# Mutating a minibinder against a Parcubacteria phosphoribosyltransferase domain protein

The target is a phosphoribosyltransferase domain-containing protein from the Parcubacteria group.

Target sequence: MNEIVHTPNGTVEIYSWKEFQSDMYEKMLPALESIHAIQPFTSVWGPPRGGLFAAGIISYWFDIALYIHPKTNEESMLVVDDIADTGKTLSRFLPLEKRRYTIATLFYHRQSSVVPTIWLREKTTDWIKFPWERKMTPD

Starting binder: MSPEERERKRRNFDAFARAAERFGLGEISPEEMARIFLELFPPVGGPFVSEAEALEFFRRIRAEVAAE

Structure prediction before any mutation:
């Protein structure tokens, strides 16, 4: 259960390490197991910061290669990120107009130009403070 | 994956998550976090990440948090 905090700049949803651990074990990994059984991932990458944490866990769970830099020619590379908010982050790293990847995120904002294959939670209007972030909200 | 393997991976996942929290709070250095990762997930039978790669991974995260 996520904590909600009211700030002068608006409402913030706190996404804790505990929620991250629970979401990964109870939801993300099982969902990925179903996909992996049909079309195996050979590797995983995620943009810093939350993407790299999730990628490390996935790499361990499936015994697949963990990339620190994406190998964009490998469409069997699983892409994982904390949120698909605008889609700009993934578009900067990946040739999404030319290649199709399986993309998994913790959160999905429906306004995003990038639609993940899997998302666990829908972002509302609240800012989300991830546990790897120092600031409560962006300025 | 066998039930025993799944339970072992779950326990190691839980230990990693606890260490990651301390790392995010600045209580654990990138060097210590890398050692913890490799103790929990040894290269044989686990991710192929070397000690140098693990260190670079956690140094990169710390540097990006500091730039925030």
């Amino acid at each position: 259960m996520n904590e909600i905090v009211h700030t002068p700049n608006g409402t913030v949803e706190i996404y804790s390490w505990k929620e991250f651990q629970s979401d990964m074990y109870e939801k993300m990994l099982p969902a990925l197991e179903s996909i992996h059984a049909i079309q195996p991932f050979t590797s995983v990458w995620g943009p810093p910061r939350g993407g790299l944490f999730a990628a490390g866990i996935i790499s361990y769970w499936f015994d697949i290669a963990l990339y620190i830099h994406p190998k964009t020619n490998e469409e069997s590379m699983l892409v994982v990120d904390d949120i698909a908010d605008t889609g700009k982050t993934l578009s900067r790293f990946l040739p999404l107009e030319k290649r199709r990847y399986t993309i998994a995120t913790l959160f999905y904002h429906r306004q995003s130009s990038v639609v993940p294959t899997i998302w666990l939670r829908e972002k509302t209007t609240d800012w989300i403070k991830f546990p790897w972030e120092r600031k409560m909200t962006p300025d | 994956m066998s039930p025993e393997e799944r339970e072992r991976k779950r326990r190691n996942f839980d230990a990693f998550a606890r260490a990651a929290e301390r790392f995010g709070l600045g209580e654990i250095s990138p060097e210590e976090m890398a050692r913890i990762f490799l103790e929990l997930f040894p290269p044989v039978g686990g991710p192929f990440v070397s000690e140098a790669e693990a260190l670079e991974f956690f140094r990169r995260i710390r540097a990006e948090v500091a730039a925030e």

Nothing here has been measured: the structures and all effects on binding are a model's predictions.

## A20Q/E64V/V65L

With A20Q/E64V/V65L, computed binding goes up, and this variant becomes the running best. In binder helix 4, Val65 only grazes the target, whereas the longer Leu65 rests against target Arg49 and Phe53. Val64 keeps the glutamate's contacts with target Pro48 and Arg49. In helix 1, Gln20 stays on target Phe53 but leaves Trp17. Better packing at position 65 is plausible, though no mutation can be credited alone.

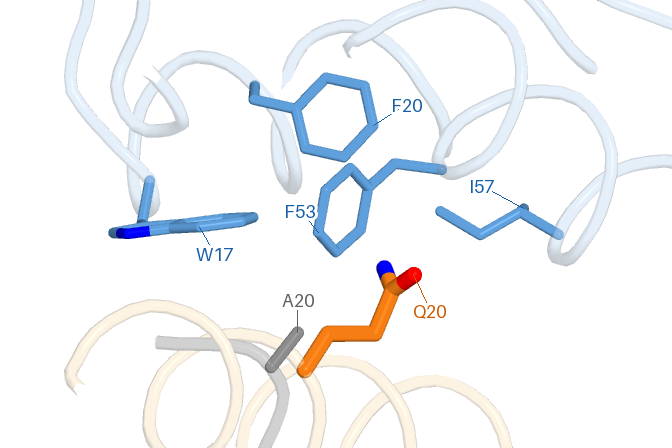
A20Q, with the old side chain in gray, the new in orange, and target Trp17, Phe20, Phe53 and Ile57 in blue. The close-ups each come from a single predicted structure, whose polar contacts are dashed; the text counts only contacts that most of the models share.

## R6Y/A17N

The R6Y/A17N variant is far less likely to bind, by the model. In helix 1, it removes the arginine that pairs with target Glu33 and enlarges an alanine lying against target Gln21. Either lost charge or crowding could be responsible, but the model cannot place this binder reliably.

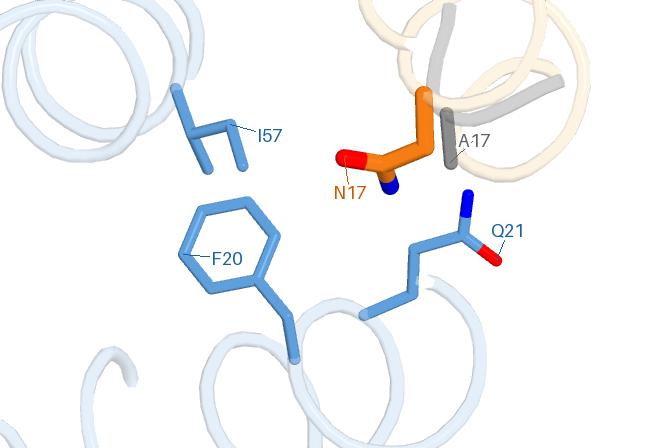
A17N beside target Phe20, Gln21 and Ile57.

## N12F/F16W/F57L

Predicted affinity is lower for N12F/F16W/F57L. Phe12 still touches target Tyr60 but cannot make the asparagine's hydrogen bond. Trp16 adds a hydrogen bond to the backbone of target Phe53, while Leu57 keeps target Leu52 and loses Leu66 and Ile68. The whole binder also shifts, so the cost is hard to assign.

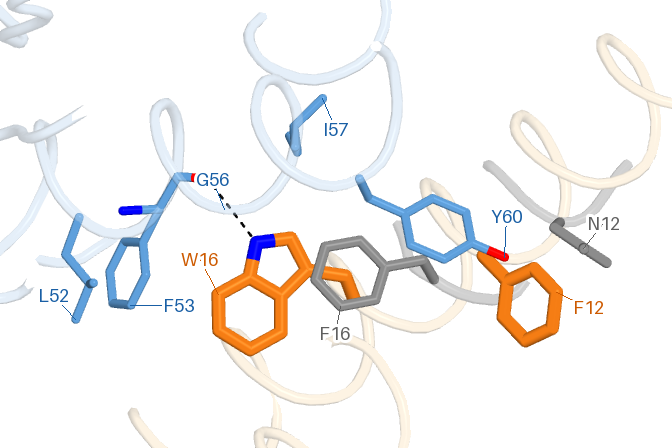
F16W and N12F with target Leu52, Phe53, Gly56, Ile57 and Tyr60.

## F57L

On its own, F57L is predicted to bind far worse. In the running best, Phe57 of helix 4 spans a hydrophobic patch formed by target Leu52, Leu66 and Ile68. Leucine is probably too small to cover it, although there is no trustworthy structure of this variant to check.

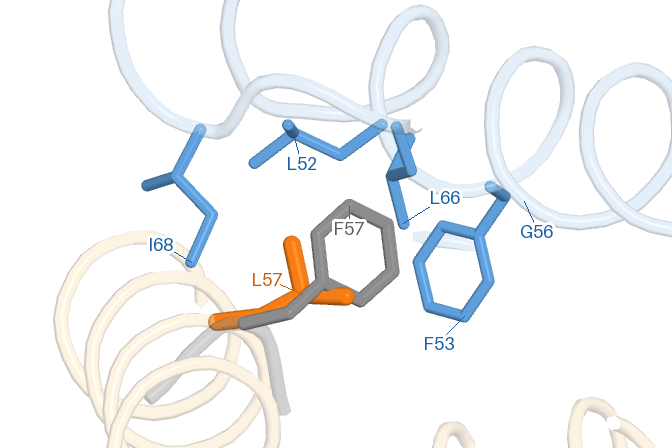
F57L near target Leu52, Leu66 and Ile68.

## L40F/A66E

Computed binding rises sharply with L40F/A66E, and both mutations are carried forward. Leu40 in helix 2 hardly reaches target Tyr60, but Phe40 settles against it. In helix 4, Glu66 just brushes target Arg134, where alanine has no lasting contact. The meeting of two aromatic rings seems the likelier source of the gain, but this variant does not separate the mutations.

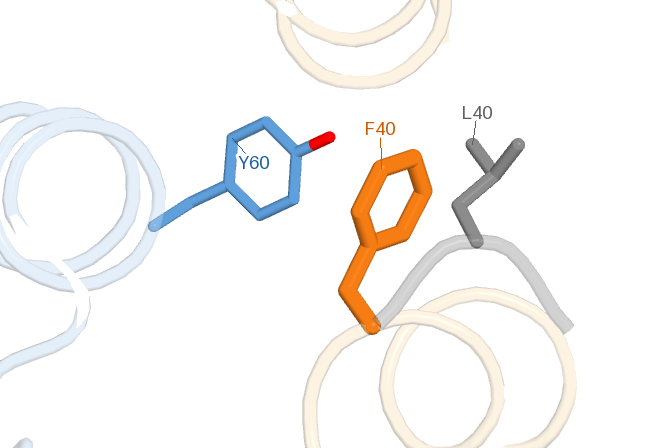
L40F at target Tyr60, with the old binder superimposed on the new pose.

## F40M

The F40M variant is expected to be a much weaker binder. Methionine still meets target Tyr60, while neighboring binder Phe41 loses target Leu66. Taken with the earlier leucine, this suggests that position 40 needs a flat, rigid ring and that hydrophobicity alone is insufficient.

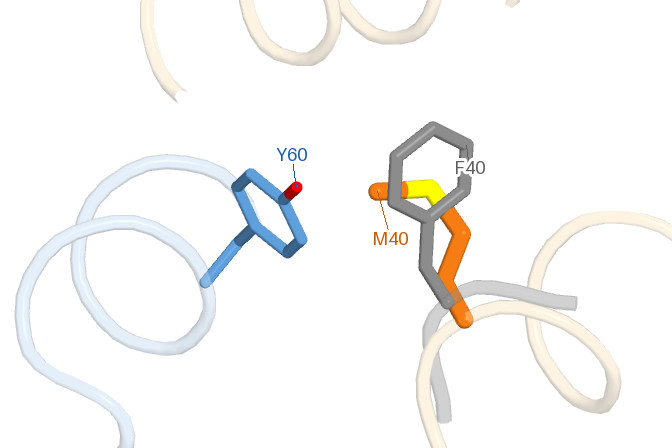
F40M next to target Tyr60.

## G45S

Predicted affinity is higher with G45S, which joins the running best. Neither residue at this helix 3 position holds a steady target contact in this comparison. Elsewhere, binder Lys9 gains packing against target Tyr60, and binder Arg18 approaches the like-charged target Lys18. Serine may restrain a flexible backbone, but the contacts give no clear explanation.

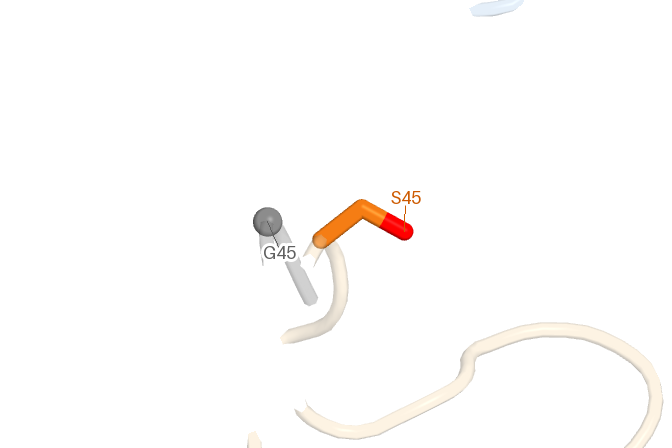
G45S, with no target residue near enough to draw.

## V49L

V49L leaves computed binding about the same and is not kept. Neither side chain consistently engages the target from this loop, so the extra carbon presumably has little to contribute.

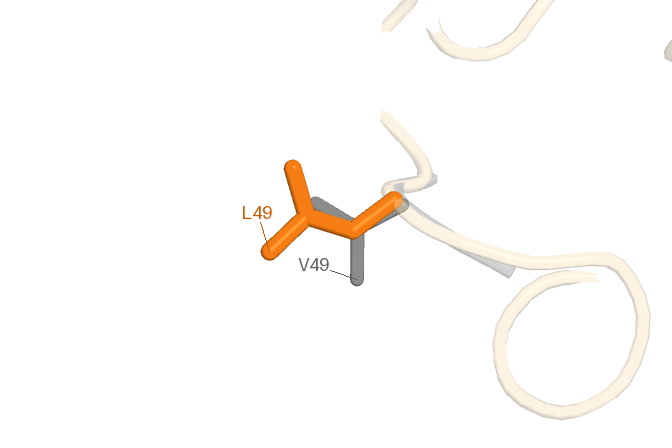
V49L, with no target residue within drawing range.

## M33L

The M33L variant is predicted to bind far worse. Neither residue makes lasting contact with the target from helix 2, yet binder Phe41 loses target Gly56 and Leu66, and binder Glu21 loses its salt bridge to target Lys18. Branched leucine may disturb the binder's own packing and so displace interface residues.

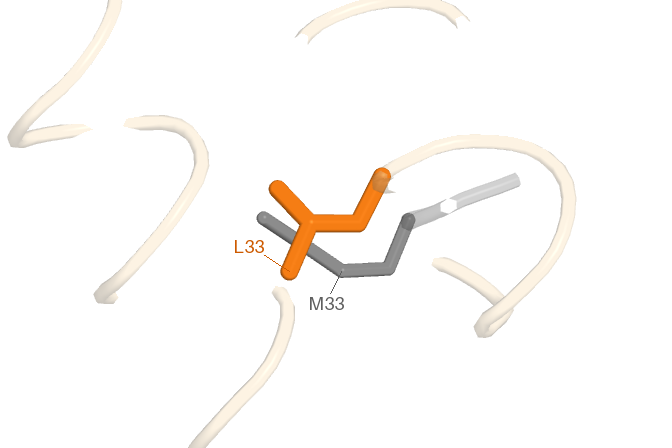
M33L, with no target residue close enough to show.

## Q20M

Computed binding drops steeply with Q20M. Gln20 lies against target Phe53 and Ile57 and hydrogen-bonds to the Phe53 backbone; methionine keeps only the Phe53 packing. Since the two are similar in length, the amide probably matters, and the original alanine lacks it too.

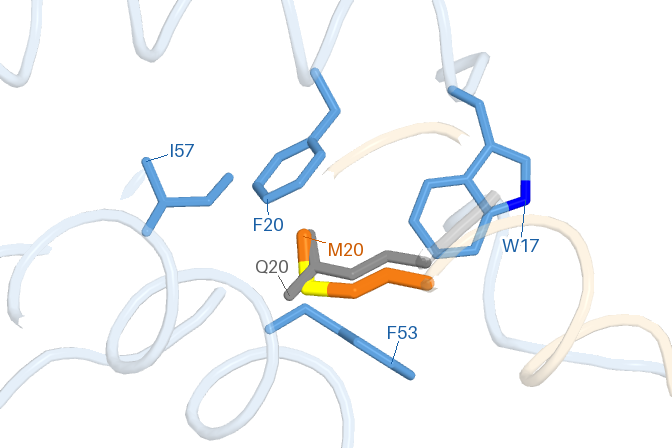
Q20M among target Trp17, Phe20, Phe53 and Ile57.

## I61V

Predicted affinity is essentially unchanged by I61V, so the running best keeps isoleucine. The shorter side chain in helix 4 retains target Leu52 and gives up Pro48, a contact that appears dispensable.

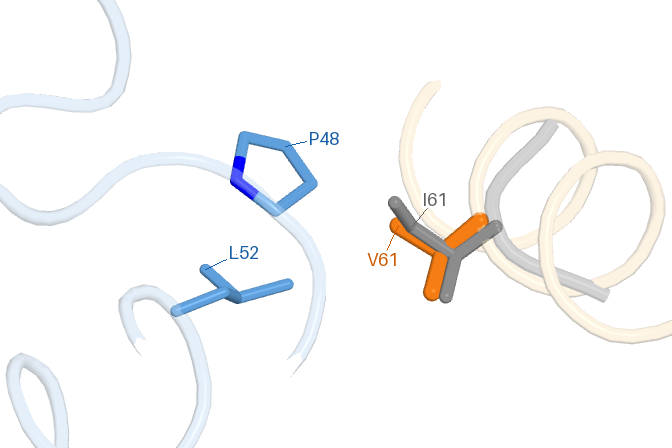
I61V beside target Pro48 and Leu52.

## R10F

R10F makes the design much less likely to bind, by the model. Arg10 in helix 1 both leans on target Tyr25 and hydrogen-bonds to it. Phenylalanine preserves only the packing, suggesting that this site values arginine's polar, charged tip.

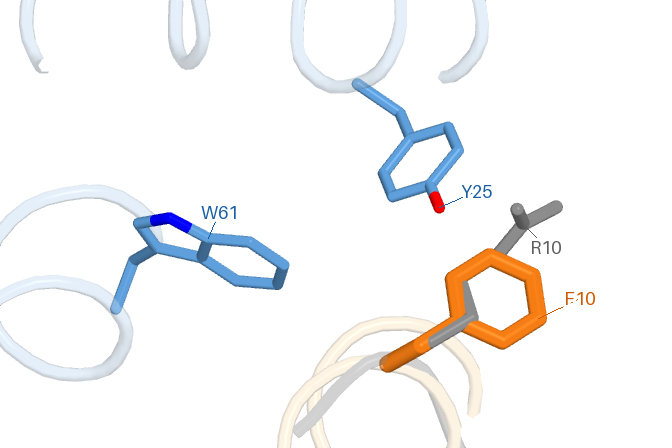
R10F with target Tyr25 and Trp61.

## R10L/F16Y

For R10L/F16Y, predicted affinity is far lower. Leu10 touches target Tyr25 without a hydrogen bond, just as phenylalanine does. Tyr16 keeps target Gly56 and Ile57 but brings a hydroxyl to a largely nonpolar spot. Binder Lys9 also loses its bond to the backbone of target Trp61. Losing the arginine could be enough, leaving the tyrosine's effect uncertain.

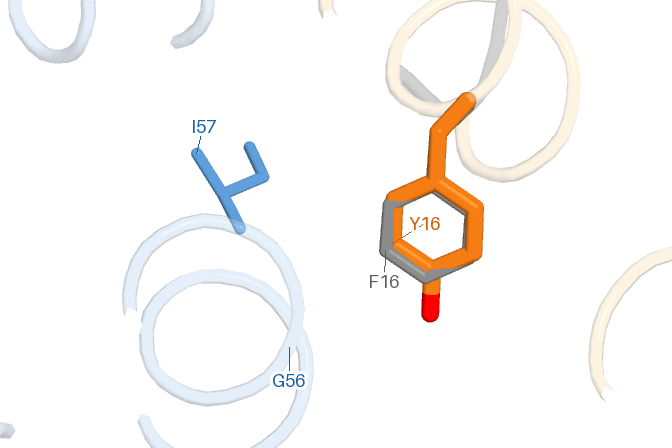
F16Y against target Gly56 and Ile57.

## F41L

The F41L variant is expected to be a stronger binder and becomes the running best. From its loop, Phe41 touches target Gly56, Ser59, Tyr60 and Leu66; leucine keeps only Leu66. However, binder Phe16, Glu21 and Phe23 gain packing against target Tyr60, Lys18 and Phe53, respectively. Despite some losses elsewhere, the smaller residue may let helix 1 seat better.

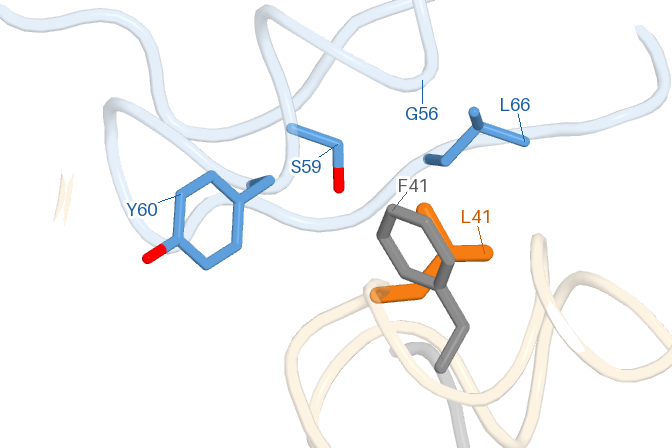
F41L with target Gly56, Ser59, Tyr60 and Leu66.

## F13L

Computed binding falls a long way with F13L. Phe13 reaches from helix 1 into a pocket lined by target Gln21, Met24, Tyr25, Leu29, Ile57 and Trp61. Leucine touches target Ile57, Tyr60 and Trp61 but abandons the wall from Gln21 to Leu29. Bridging both sides seems to take the larger ring.

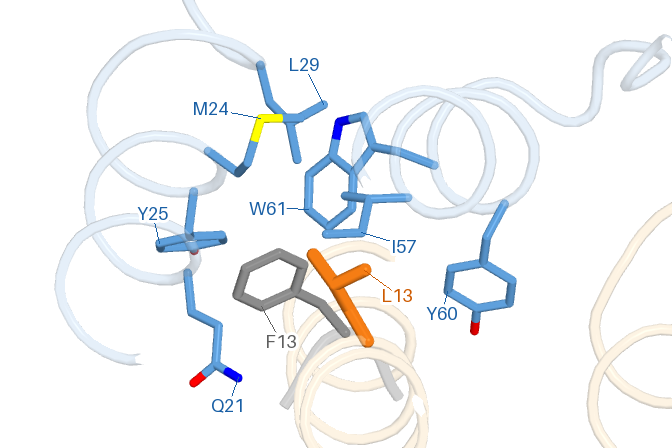
F13L amid target Gln21, Met24, Tyr25, Leu29, Ile57, Tyr60 and Trp61.

## F16V/F48M/V64M

The F16V/F48M/V64M variant is predicted to bind much worse. Phe16 covers target Gly56, Ile57 and Tyr60, whereas valine scarcely reaches Ile57. In helix 3, Met48 gives up the ring's hold on target Ala65, Tyr67 and Lys71. Met64 still meets target Arg49, so the two lost rings are the main suspects, in unknown proportion.

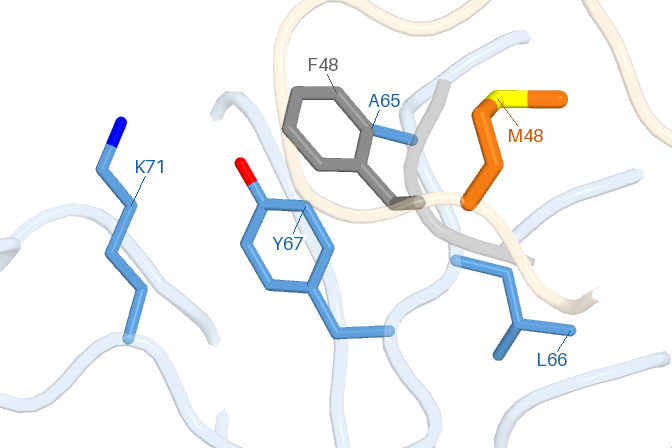
F48M near target Ala65, Leu66, Tyr67 and Lys71.

## N12Q

Predicted affinity is much lower with N12Q. Glutamine stays against target Tyr60 but loses the hydrogen bond, and binder Glu53 loses its own to target His69. The extra methylene probably carries the amide out of position. Phenylalanine here also forfeits the Tyr60 bond, consistent with a need for both polarity and a short reach.

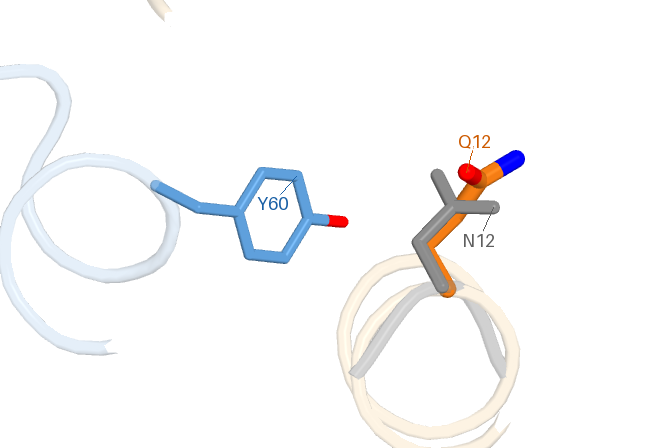
N12Q beside target Tyr60.

## The final design: A20Q/L40F/F41L/G45S/E64V/V65L/A66E

The overall best is the variant reached with F41L. It is predicted to bind far better than the starting binder, and its interface is modelled with confidence.

Final sequence: MSPEERERKRRNFDAFARAQERFGLGEISPEEMARIFLEFLPPVSGPFVSEAEALEFFRRIRAVLEAE

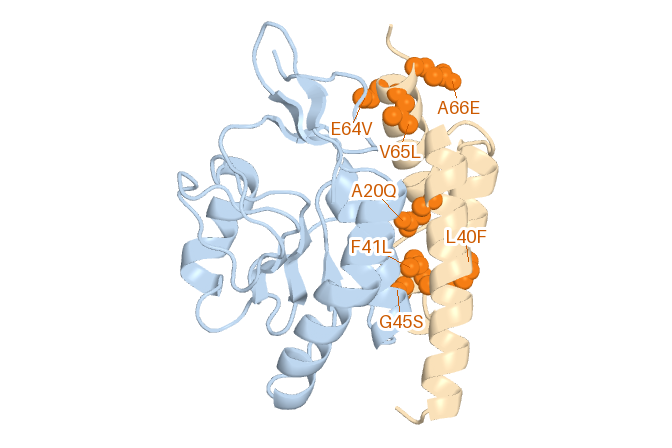
The final complex, with the target in pale blue, the binder in pale orange and the mutated side chains as orange spheres.

## What this target wants from a binder

The predictions favor aromatic rings on the target's hydrophobic surfaces. The clearest cases are binder Phe13 in the pocket around target Tyr25 and Ile57, binder Phe40 against target Tyr60, and binder Phe57 over target Leu52 and Ile68. Binder Phe16 and Phe48 look useful too, although neither is mutated alone.

They also favor well-placed polar groups on helix 1: Asn12 bonding to target Tyr60, and Gln20 to the backbone of target Phe53. Arginine is preferred at binder position 10 beside target Tyr25, though its hydrogen bond is absent from the final model.

More bulk is not always favored. Leucine is preferred to phenylalanine at binder position 41, while positions 49 and 61 tolerate small aliphatic swaps. Serine is preferred to glycine at 45, and in the final model it hydrogen-bonds to target Ser59 and the Leu66 backbone.

The predictions argue against trading the anchoring rings for aliphatic chains or making the polar contacts purely hydrophobic. They also warn against assuming that a conservative mutation is harmless, even at binder Met33, which makes no steady contact with the target.